# Reading a minibinder's interface with cyclic pyranopterin monophosphate synthase

A phenylalanine on a strand is the lone aromatic residue in this site on cyclic pyranopterin monophosphate synthase from Bordetella pertussis. Beside it runs a helix that mixes hydrophobic, polar and charged side chains. What should a 91-residue minibinder offer such a surface? Every complex here is a computed model, and every outcome is a prediction rather than a measurement.

Target: MSTTPTLSHLDESGQIRMVDVGHKTDTDRVAIARGSVRMNATAYGLLTQPGQGKGEVLNTARVAAVLAAKRCAELIPLCHSLPLAFVGIDFELDEAAHSVHIRATCRTQYKTGVEMEAMTACSVAALTIYDMCKAADKGIVIEQIRLQYKAGGKSGEWRND

Starting binder: GKGGKYEYEFVKKLADDVMRTVIEVKNGKFDTDKIREQYKKYMDPEDLKIFDRVLEKLKNKKDLSEEELEQILYQLIEIIYEAWRKYVKKR

Here is the predicted structure of the unmutated complex.
């Protein structure tokens, strides 16, 4: 008599049959997305100019990204609405590359992950920087928006090296 | 999206006010009455109750971590923006 692990019988919906661990408990979920906005020297200089551009552009991008993360389900049709416990938007200025590097961090305690919220926040931050700097550079490039890290739930950690 | 001149200017003003609030809180000089007076006109009574409750969290700043402060400020951003959206939609 073979003992078939009934609860480990996997079909296309194996997570469903593996129980409702995700349905029974909310778990801590985190995701980090990254991206970059590359521009010419003129636009970068205006963006980083003390007393004027630096605070205005980056603060506006931060607020827009936070709002976008909280409205992700309205922007992305397949995104499910979920409560966000944390949104963090950080910028790194790269003078050598005339670039702004963006990191968007989202956390929740819920049954699904927050990858799309982080990706959306990062994307909207980048678009906001683009929009505010485009008069000085028509050739601004938004680069490499990607998921960097996720953790939580049954799948544990994943990291994009 | 590109809802026009008023939305862009509102988001920019909100961002400026949030940055000033961060500085004031870190310097121990935050005045909740100022930000309340600036934004209460967009709020119905329910929104205003929630807004006031979140503002009270900032008054207890000395017990807040930097991360907690940031998240309270993002709560204020959401409350203000959503109230403004409803206000503009009525007009």
């Amino acid at each position: 008599m073979s003992t078939t692990p009934t609860l480990s019988h996997l079909d296309e919906s194996g997570q469903i049959r593996m129980v409702d661990v995700g349905h029974k408990t909310d778990t801590d979920r985190v995701a980090i997305a990254r991206g970059s906005v590359r521009m010419n020297a003129t636009a970068y200089g205006l963006l980083t100019q003390p007393g004027q551009g630096k605070g205005e552009v980056l603060n506006t991008a931060r607020v827009a990204a936070v709002l976008a993360a909280k409205r992700c389900a309205e922007l992305i049709p397949l995104c499910h609405s979920l409560p966000l416990a944390f949104v963090g938007i950080d910028f790194e200025l790269d003078e050598a590359a005339h670039s702004v590097h963006i990191r968007a961090t989202c956390r929740t305690q819920y049954k699904t992950g927050v990858e799309m919220e982080a990706m959306t926040a990062c994307s909207v931050a980048a678009l906001t920087i683009y929009d505010m700097c485009k008069a000085a550079d028509k050739g601004i490039v938004i680069e490499q928006i990607r998921l960097q890290y996720k953790a939580g739930g049954k799948s544990g950690e994943w990291r994009n090296d | 999206g590109k809802g026009g001149k008023y939305e862009y200017e509102f988001v920019k003003k909100l961002a400026d006010d949030v940055m000033r609030t961060v500085i004031e809180v870190k310097n121990g000089k935050f005045d909740t009455d100022k930000i309340r007076e600036q934004y209460k006109k967009y709020m119905d009574p329910e929104d205003l109750k929630i807004f006031d409750r979140v503002l009270e969290k900032l008054k207890n700043k000395k017990d807040l971590s930097e991360e907690e402060l940031e998240q309270i400020l993002y709560q204020l951003i959401e409350i203000i923006y959503e109230a403004w959206r409803k206000y503009v939609k009525k007009r």

The binder meets the site with helices 1 and 4. Helix 1 lies against the target's Glu56, Asn59, Val63 and Met132, while helix 4 reaches from the target's Phe86 across Val66 to Leu67 and Lys70. Each step mutates the best design so far, called the reference, and is compared with it.

## Step 1: Alanine 15 to glycine, aspartate 16 to asparagine

On binder helix 1, Ala15 rests against the target's Asn59 and Val63, while Asp16 has no lasting partner. What happens when a methyl group and a charge go?

Result: The modelled interface improves greatly, and this design becomes the reference. Gly15 only grazes the target, while Asn16 meets target Glu56 and hydrogen-bonds to Asn59. The binder's Leu14 and Leu73 also gain contacts. Glycine may let the helix settle closer, and the neutral amide may suit the acidic neighbour, but neither mutation is tested alone.

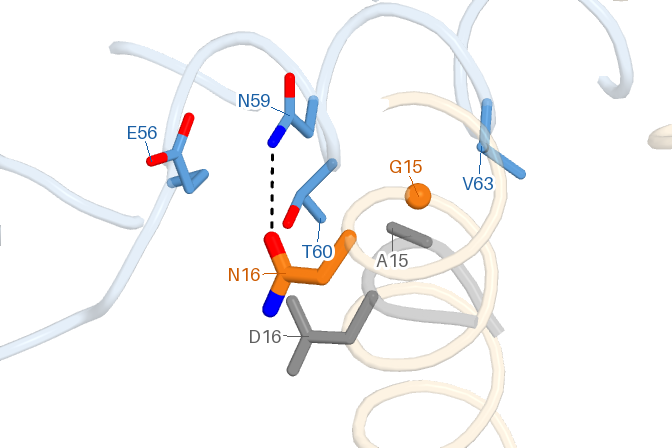
Alanine 15 to glycine and aspartate 16 to asparagine, with old side chains gray, new ones orange, and target Glu56, Asn59, Thr60 and Val63 blue. These views use one predicted model apiece and draw its polar contacts as dashes; the text counts only contacts that most of the models share.

## Step 2: Glutamate 70 to lysine, glutamine 71 to lysine, tyrosine 81 to glutamate

On binder helix 4, Glu70 and Gln71 touch target Phe86, Gln71 hydrogen-bonds to the target's Ala85 backbone, and Tyr81 meets target Leu67 and Arg71. How will new charges fare?

Result: The modelled interface holds about level, so the reference stays. Binder Lys70 forms a salt bridge with target Asp90, as does binder Glu81 with target Arg71. Hydrogen bonds are lost, including those to target Ala85 and Asn59, perhaps cancelling the gain.

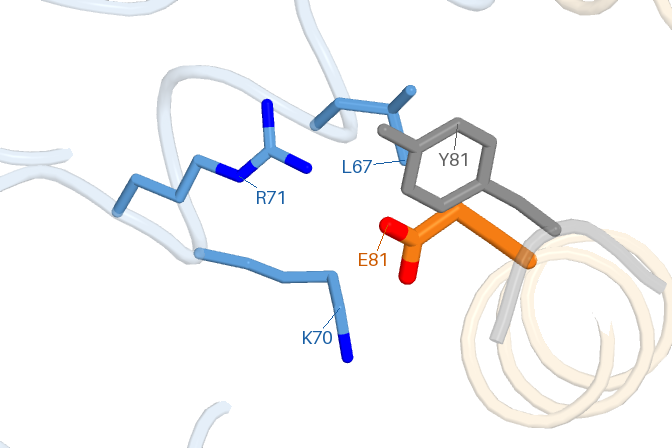
Tyrosine 81 to glutamate, beside target Leu67, Lys70 and Arg71.

## Step 3: Valine 11 to tryptophan, lysine 12 to leucine, tyrosine 74 to asparagine

The binder's Val11 sits on target Val63, and Lys12 brushes target Thr60 and Met132. From helix 4, Tyr74 covers target Val66, Ala85, Phe86 and Val87. What does redistributing this bulk do?

Result: The modelled interface deteriorates sharply, and the mutations are dropped. No reliable binding arrangement emerges. Tryptophan may crowd helix 1, and asparagine is probably a poor substitute for a ring on this hydrophobic patch.

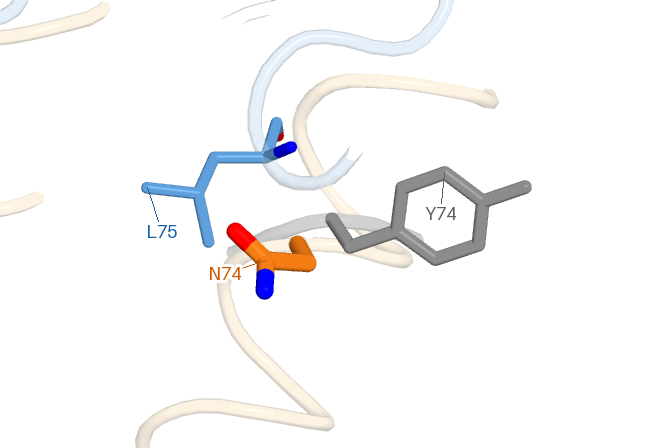
Tyrosine 74 to asparagine, with target Leu75 and the old binder overlaid on the new pose.

## Step 4: Glutamine 75 to aspartate, glutamate 82 to aspartate, lysine 90 to arginine

Of these helix 4 residues, only Glu82 reaches the target, skimming its Lys70. Does the length of an acid matter?

Result: The modelled interface improves, and all three mutations enter the reference. Asp82 forms a salt bridge with target Lys70, while Asp75 and Arg90 make no lasting contact. The shorter acid may position its charge better, though its contribution is not isolated.

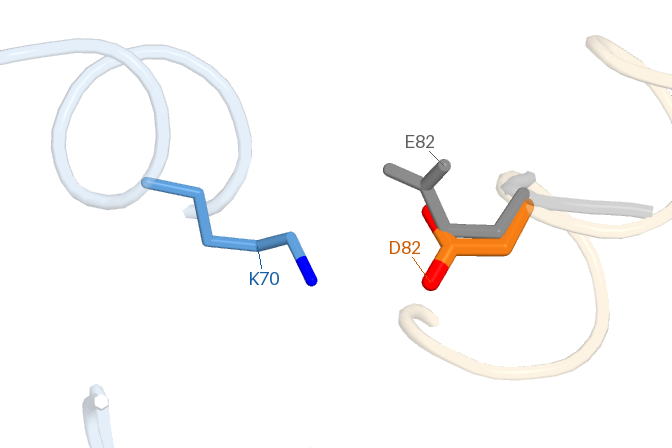
Glutamate 82 to aspartate, beside target Lys70.

## Step 5: Tyrosine 6 to glutamate, isoleucine 50 to leucine, phenylalanine 51 to methionine

Tyr6 on binder helix 1, and Ile50 and Phe51 on helix 3, have no regular contact with the target. Will the interface notice their replacement?

Result: Little changes overall in the modelled interface, and the reference stands. The new side chains also stay clear of the target.

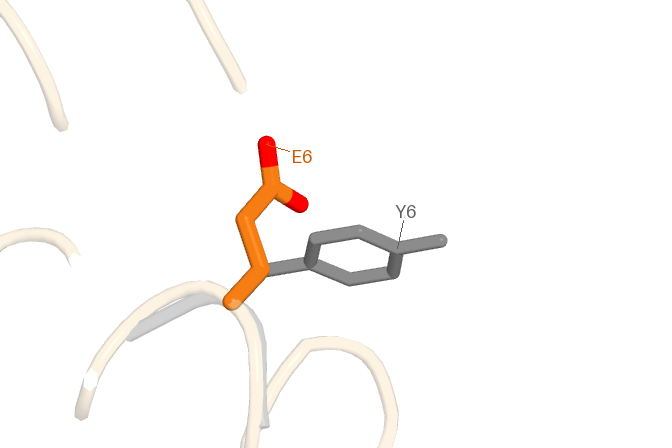
Tyrosine 6 to glutamate, with no target residue close enough to draw.

## Step 6: Leucine 14 to asparagine, glycine 15 to aspartate, arginine 85 to glutamate

The binder's Leu14 leans on target Val63, which Gly15 just brushes. On helix 4, Arg85 lies near the similarly charged target Arg71. What follows from a more polar helix 1 and a reversed charge?

Result: A large deterioration of the modelled interface rules this design out and leaves its placement uncertain. Burying polar groups against target Val63 could outweigh any relief of charge repulsion.

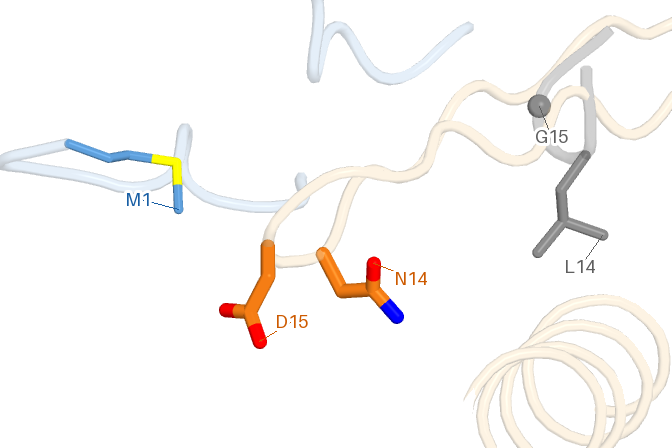
Glycine 15 to aspartate and leucine 14 to asparagine, with target Met1 and the old binder overlaid on the new pose.

## Step 7: Glycine 3 to serine, tyrosine 6 to glutamate, valine 22 to isoleucine, phenylalanine 51 to methionine

The binder's Gly3 lies in a loop, and the others in helices 1 and 3. None consistently touches the target. What would you expect?

Result: The modelled interface deteriorates markedly, so nothing is kept. The new residues find no partners, while the binder's Glu7 loses a salt bridge to target Arg71 and Leu14 leaves target Val63. Direct contacts do not explain why.

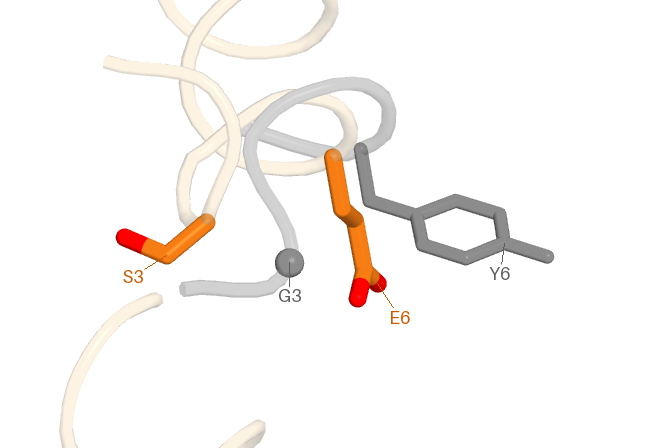
Glycine 3 to serine and tyrosine 6 to glutamate, with the old binder overlaid on the new pose and no target residue nearby.

## Step 8: Isoleucine 50 to leucine, glutamate 66 to lysine, lysine 89 to alanine

These residues of binder helices 3 and 4 lack lasting target contacts. Does altering shape and charge there register?

Result: The modelled interface is essentially unchanged, and the reference remains. None of the replacements engages the target.

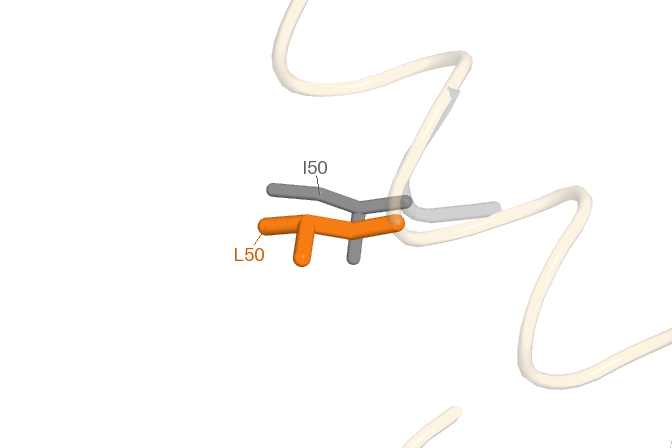
Isoleucine 50 to leucine, with no target residue nearby.

## Step 9: Tyrosine 6 to glutamate, valine 22 to isoleucine, lysine 26 to glutamate, isoleucine 50 to leucine

Lys26 on binder helix 1, like the other three, has no stable target partner. How does this combination fare?

Result: The modelled interface improves, making this the reference. The new residues remain out of contact, although binder Gln71 regains target Phe86 and binder Glu78 settles against target Lys70. An indirect effect of charge or internal packing is plausible, but no single mutation can be credited.

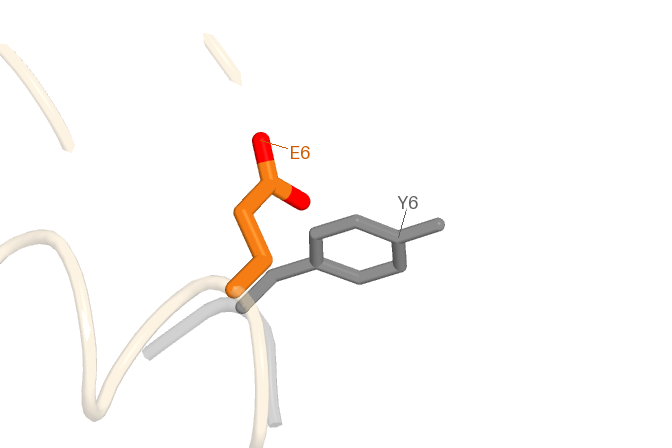
Tyrosine 6 to glutamate, with no target residue within drawing distance.

## Step 10: Glycine 15 to alanine, asparagine 16 to aspartate, isoleucine 22 to valine, isoleucine 77 to valine

Binder Gly15 grazes target Asn59 and Val63, Asn16 hydrogen-bonds to that asparagine, and Ile22 has no partner. On helix 4, Ile77 spans target Val63 and Val66. What do three reversions and a trim bring?

Result: The modelled interface deteriorates severely, and the reference holds. Ala15 presses on target Asn59 and Val63, Asp16 lacks the hydrogen bond, and Val77 no longer reaches target Val66. Binder Tyr8, Leu14 and Met19 also lose contacts, suggesting that helix 1 sits less snugly.

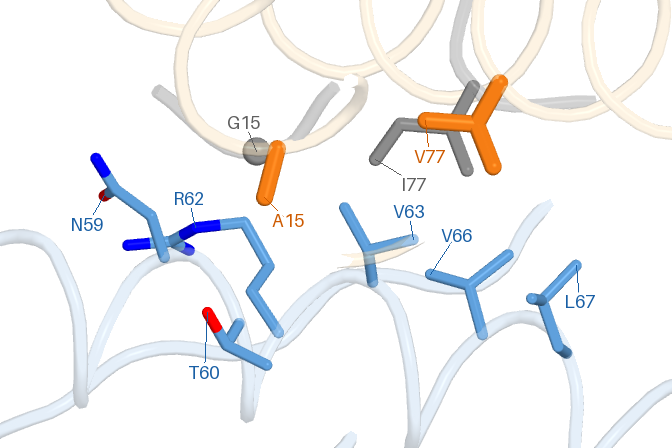
Isoleucine 77 to valine and glycine 15 to alanine, among target residues including Asn59, Val63 and Val66.

## Step 11: Glycine 15 to alanine, threonine 21 to isoleucine, lysine 61 to glutamine, leucine 73 to alanine

Binder Gly15 skims target Asn59 and Val63, and Leu73 on helix 4 lies against target Arg62. Thr21 on helix 1 and Lys61 in a loop lack partners. What if bulk shifts from one helix to the other?

Result: The modelled interface deteriorates greatly, and the design is set aside. Ala15 contacts target Asn59 and Val63, Ala73 misses target Arg62, and the binder shifts, losing Asn16's hydrogen bond. As in step 10, the added methyl may act as a wedge.

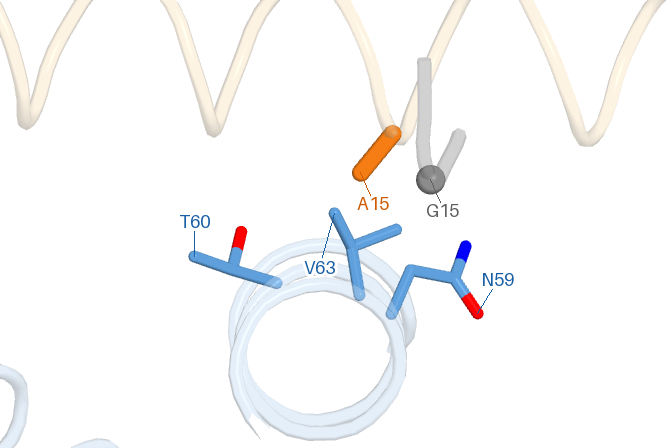
Glycine 15 to alanine, beside target Asn59, Thr60 and Val63.

## Step 12: Tyrosine 8 to phenylalanine, asparagine 16 to aspartate, glutamine 71 to methionine

On binder helix 1, Tyr8 touches target Met132. Asn16 and Gln71 hydrogen-bond to the target's Asn59 and Ala85 backbone, respectively. Are similarly sized side chains interchangeable?

Result: Not in this combination, which is discarded because the modelled interface deteriorates steeply. Phe8 and Asp16 keep those contacts, while Met71 touches target Phe86 without the backbone bond. That loss, or an acid near target Glu56, may be responsible.

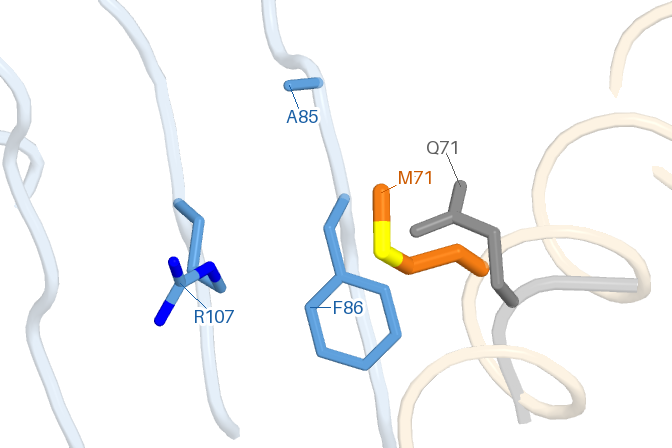
Glutamine 71 to methionine, beside target Ala85, Phe86 and Arg107.

## Step 13: Tyrosine 74 to glutamine, aspartate 75 to serine, isoleucine 77 to phenylalanine, aspartate 82 to asparagine

Along binder helix 4, Tyr74 covers the patch around target Phe86, Ile77 meets target Val63 and Val66, Asp82 pairs with target Lys70, and Asp75 is free. Can the aromatic ring move one turn along?

Result: The modelled interface deteriorates drastically, with no dependable pose, and the reference stays. An uncovered patch, crowding at the valines and a neutralised acid could all contribute.

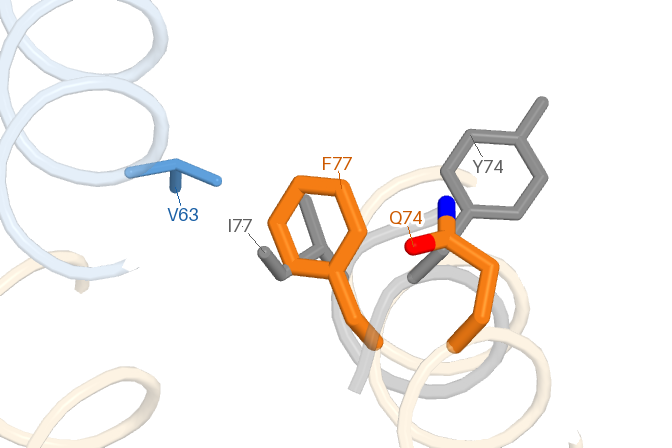
Tyrosine 74 to glutamine and isoleucine 77 to phenylalanine, with target Val63 and the old binder overlaid on the new pose.

## Step 14: Lysine 12 to glutamine, glutamine 71 to phenylalanine, aspartate 82 to tryptophan

Binder Lys12 and Asp82 form salt bridges with target Glu56 and Lys70, and Gln71 bonds to the target backbone. What if neutral side chains take over?

Result: Deterioration of the modelled interface is severe, and the mutations are rejected. The binder cannot be placed with confidence, possibly because added aromatic surface cannot replace those polar pairings.

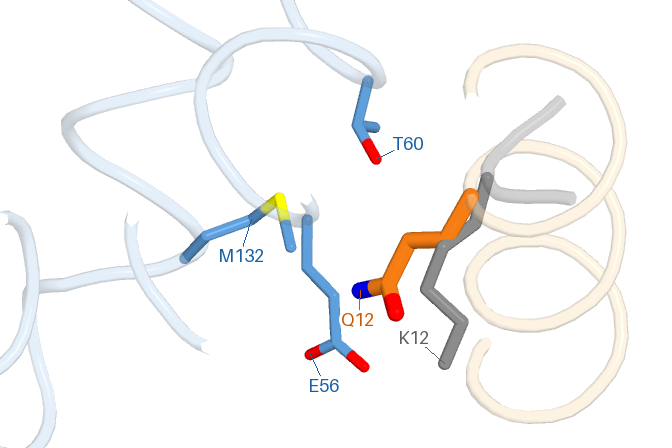
Lysine 12 to glutamine, with target Glu56, Thr60 and Met132.

## Step 15: Tyrosine 8 to threonine, lysine 12 to tyrosine, tyrosine 74 to phenylalanine

Binder Tyr8 meets target Met132, Lys12 pairs with target Glu56, and Tyr74 lies over the target's Phe86 patch. What comes of relocating one ring and removing another's hydroxyl?

Result: The modelled interface deteriorates, so the reference is retained. Thr8 loses contact, while Tyr12 reaches target Met132 and hydrogen-bonds to Glu56. Phe74 preserves the tyrosine's packing, so the cost may lie in helix 1, including its lost salt bridge.

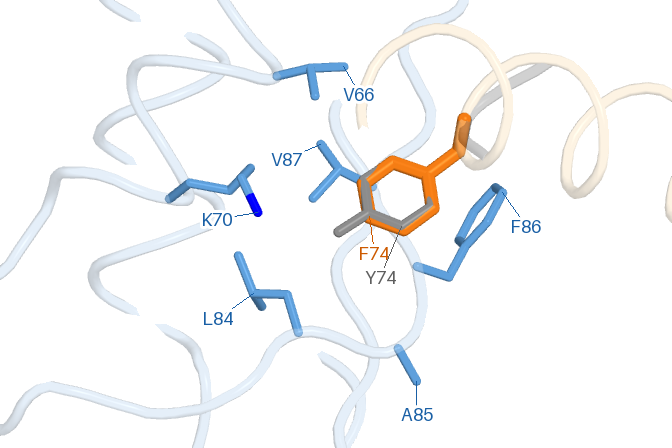
Tyrosine 74 to phenylalanine, among target residues including Val66, Ala85, Phe86 and Val87.

## Step 16: Glycine 15 to isoleucine, asparagine 16 to threonine, methionine 19 to tryptophan, tyrosine 74 to isoleucine

Binder Gly15, Asn16 and Met19 gather around target Asn59, with Met19 also on target Arg62. Tyr74 spans the target's Val66 and neighbouring strand. How do branched and bulky replacements fit?

Result: The modelled interface deteriorates heavily, leaving no trustworthy pose and nothing to carry forward. Helix 1 probably lacks room, and isoleucine may not match the ring's reach.

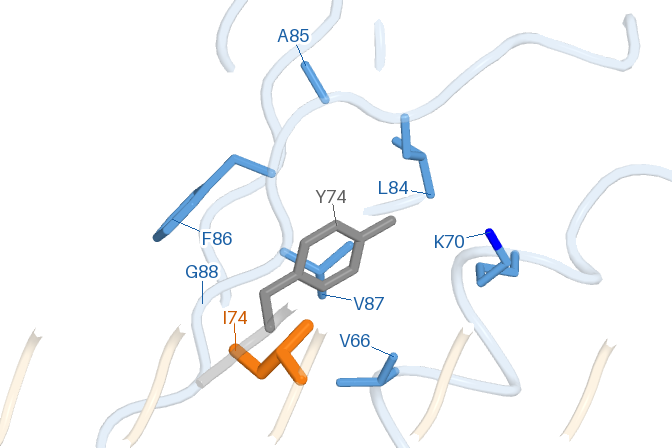
Tyrosine 74 to isoleucine, with target residues including Val66, Phe86 and Val87.

## Step 17: Asparagine 16 to aspartate, isoleucine 72 to leucine, tyrosine 74 to asparagine, isoleucine 77 to tyrosine

Binder Asn16 bonds to target Asn59, Tyr74 and Ile77 share target Val66, and Ile72 on helix 4 has no partner. Can one tyrosine stand in for another?

Result: The modelled interface deteriorates sharply, and the reference is unchanged. No convincing placement emerges. As in step 13, a ring at binder position 77 seems unable to compensate for losing the one at 74, though other mutations cloud the comparison.

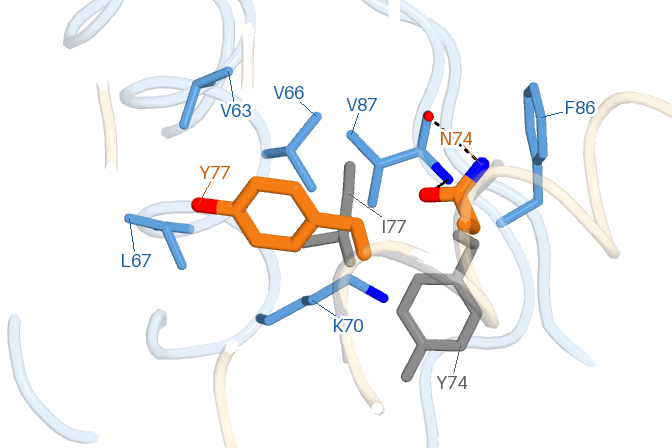
Tyrosine 74 to asparagine and isoleucine 77 to tyrosine, with the old binder overlaid on the new pose and target residues including Val63, Val66 and Phe86.

## What does this target want from a binder?

The best design comes from step 9 and also carries the mutations of steps 1 and 4. Its modelled interface is confidently predicted and greatly improved over the start.

Final binder: GKGGKEEYEFVKKLGNDVMRTIIEVENGKFDTDKIREQYKKYMDPEDLKLFDRVLEKLKNKKDLSEEELEQILYDLIEIIYDAWRKYVKRR

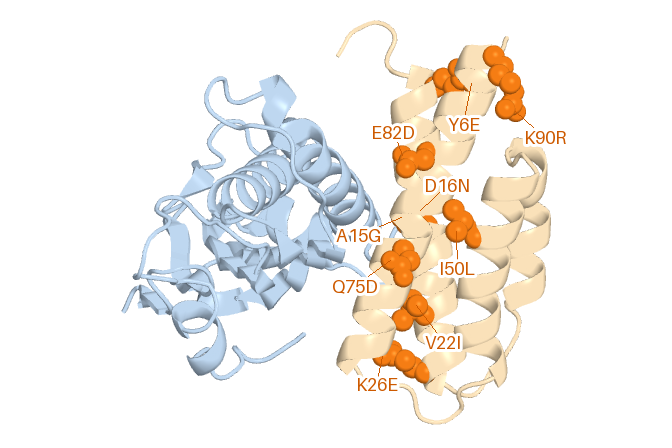
The whole final complex, with the target pale blue, the binder pale orange, and side chains that differ from the start as orange spheres.

The predictions favor a hydrophobic centre. The binder's Val11, Leu14 and Ile77 offer aliphatic side chains to target Val63, while an aromatic ring at binder position 74 covers target Val66, Ala85, Phe86 and Val87. Around these, Met19 and Leu73 rest on target Arg62, Tyr8 on target Met132, and Tyr81 on target Leu67. Where helix 1 passes target Asn59, the preferred pairing is tiny Gly15 with neutral Asn16.

At the rim, the models favor matched polar groups: a positive Lys12 for target Glu56, the amide of Gln71 for the target's Ala85 backbone, and acidic Glu78 and Asp82 for target Lys70.

They disfavor designs that enlarge binder position 15, remove the ring at 74, or exchange rim pairings for hydrophobic bulk. Because mutations always arrive in groups, each preference is an inference, and even residues away from the target can alter predicted binding.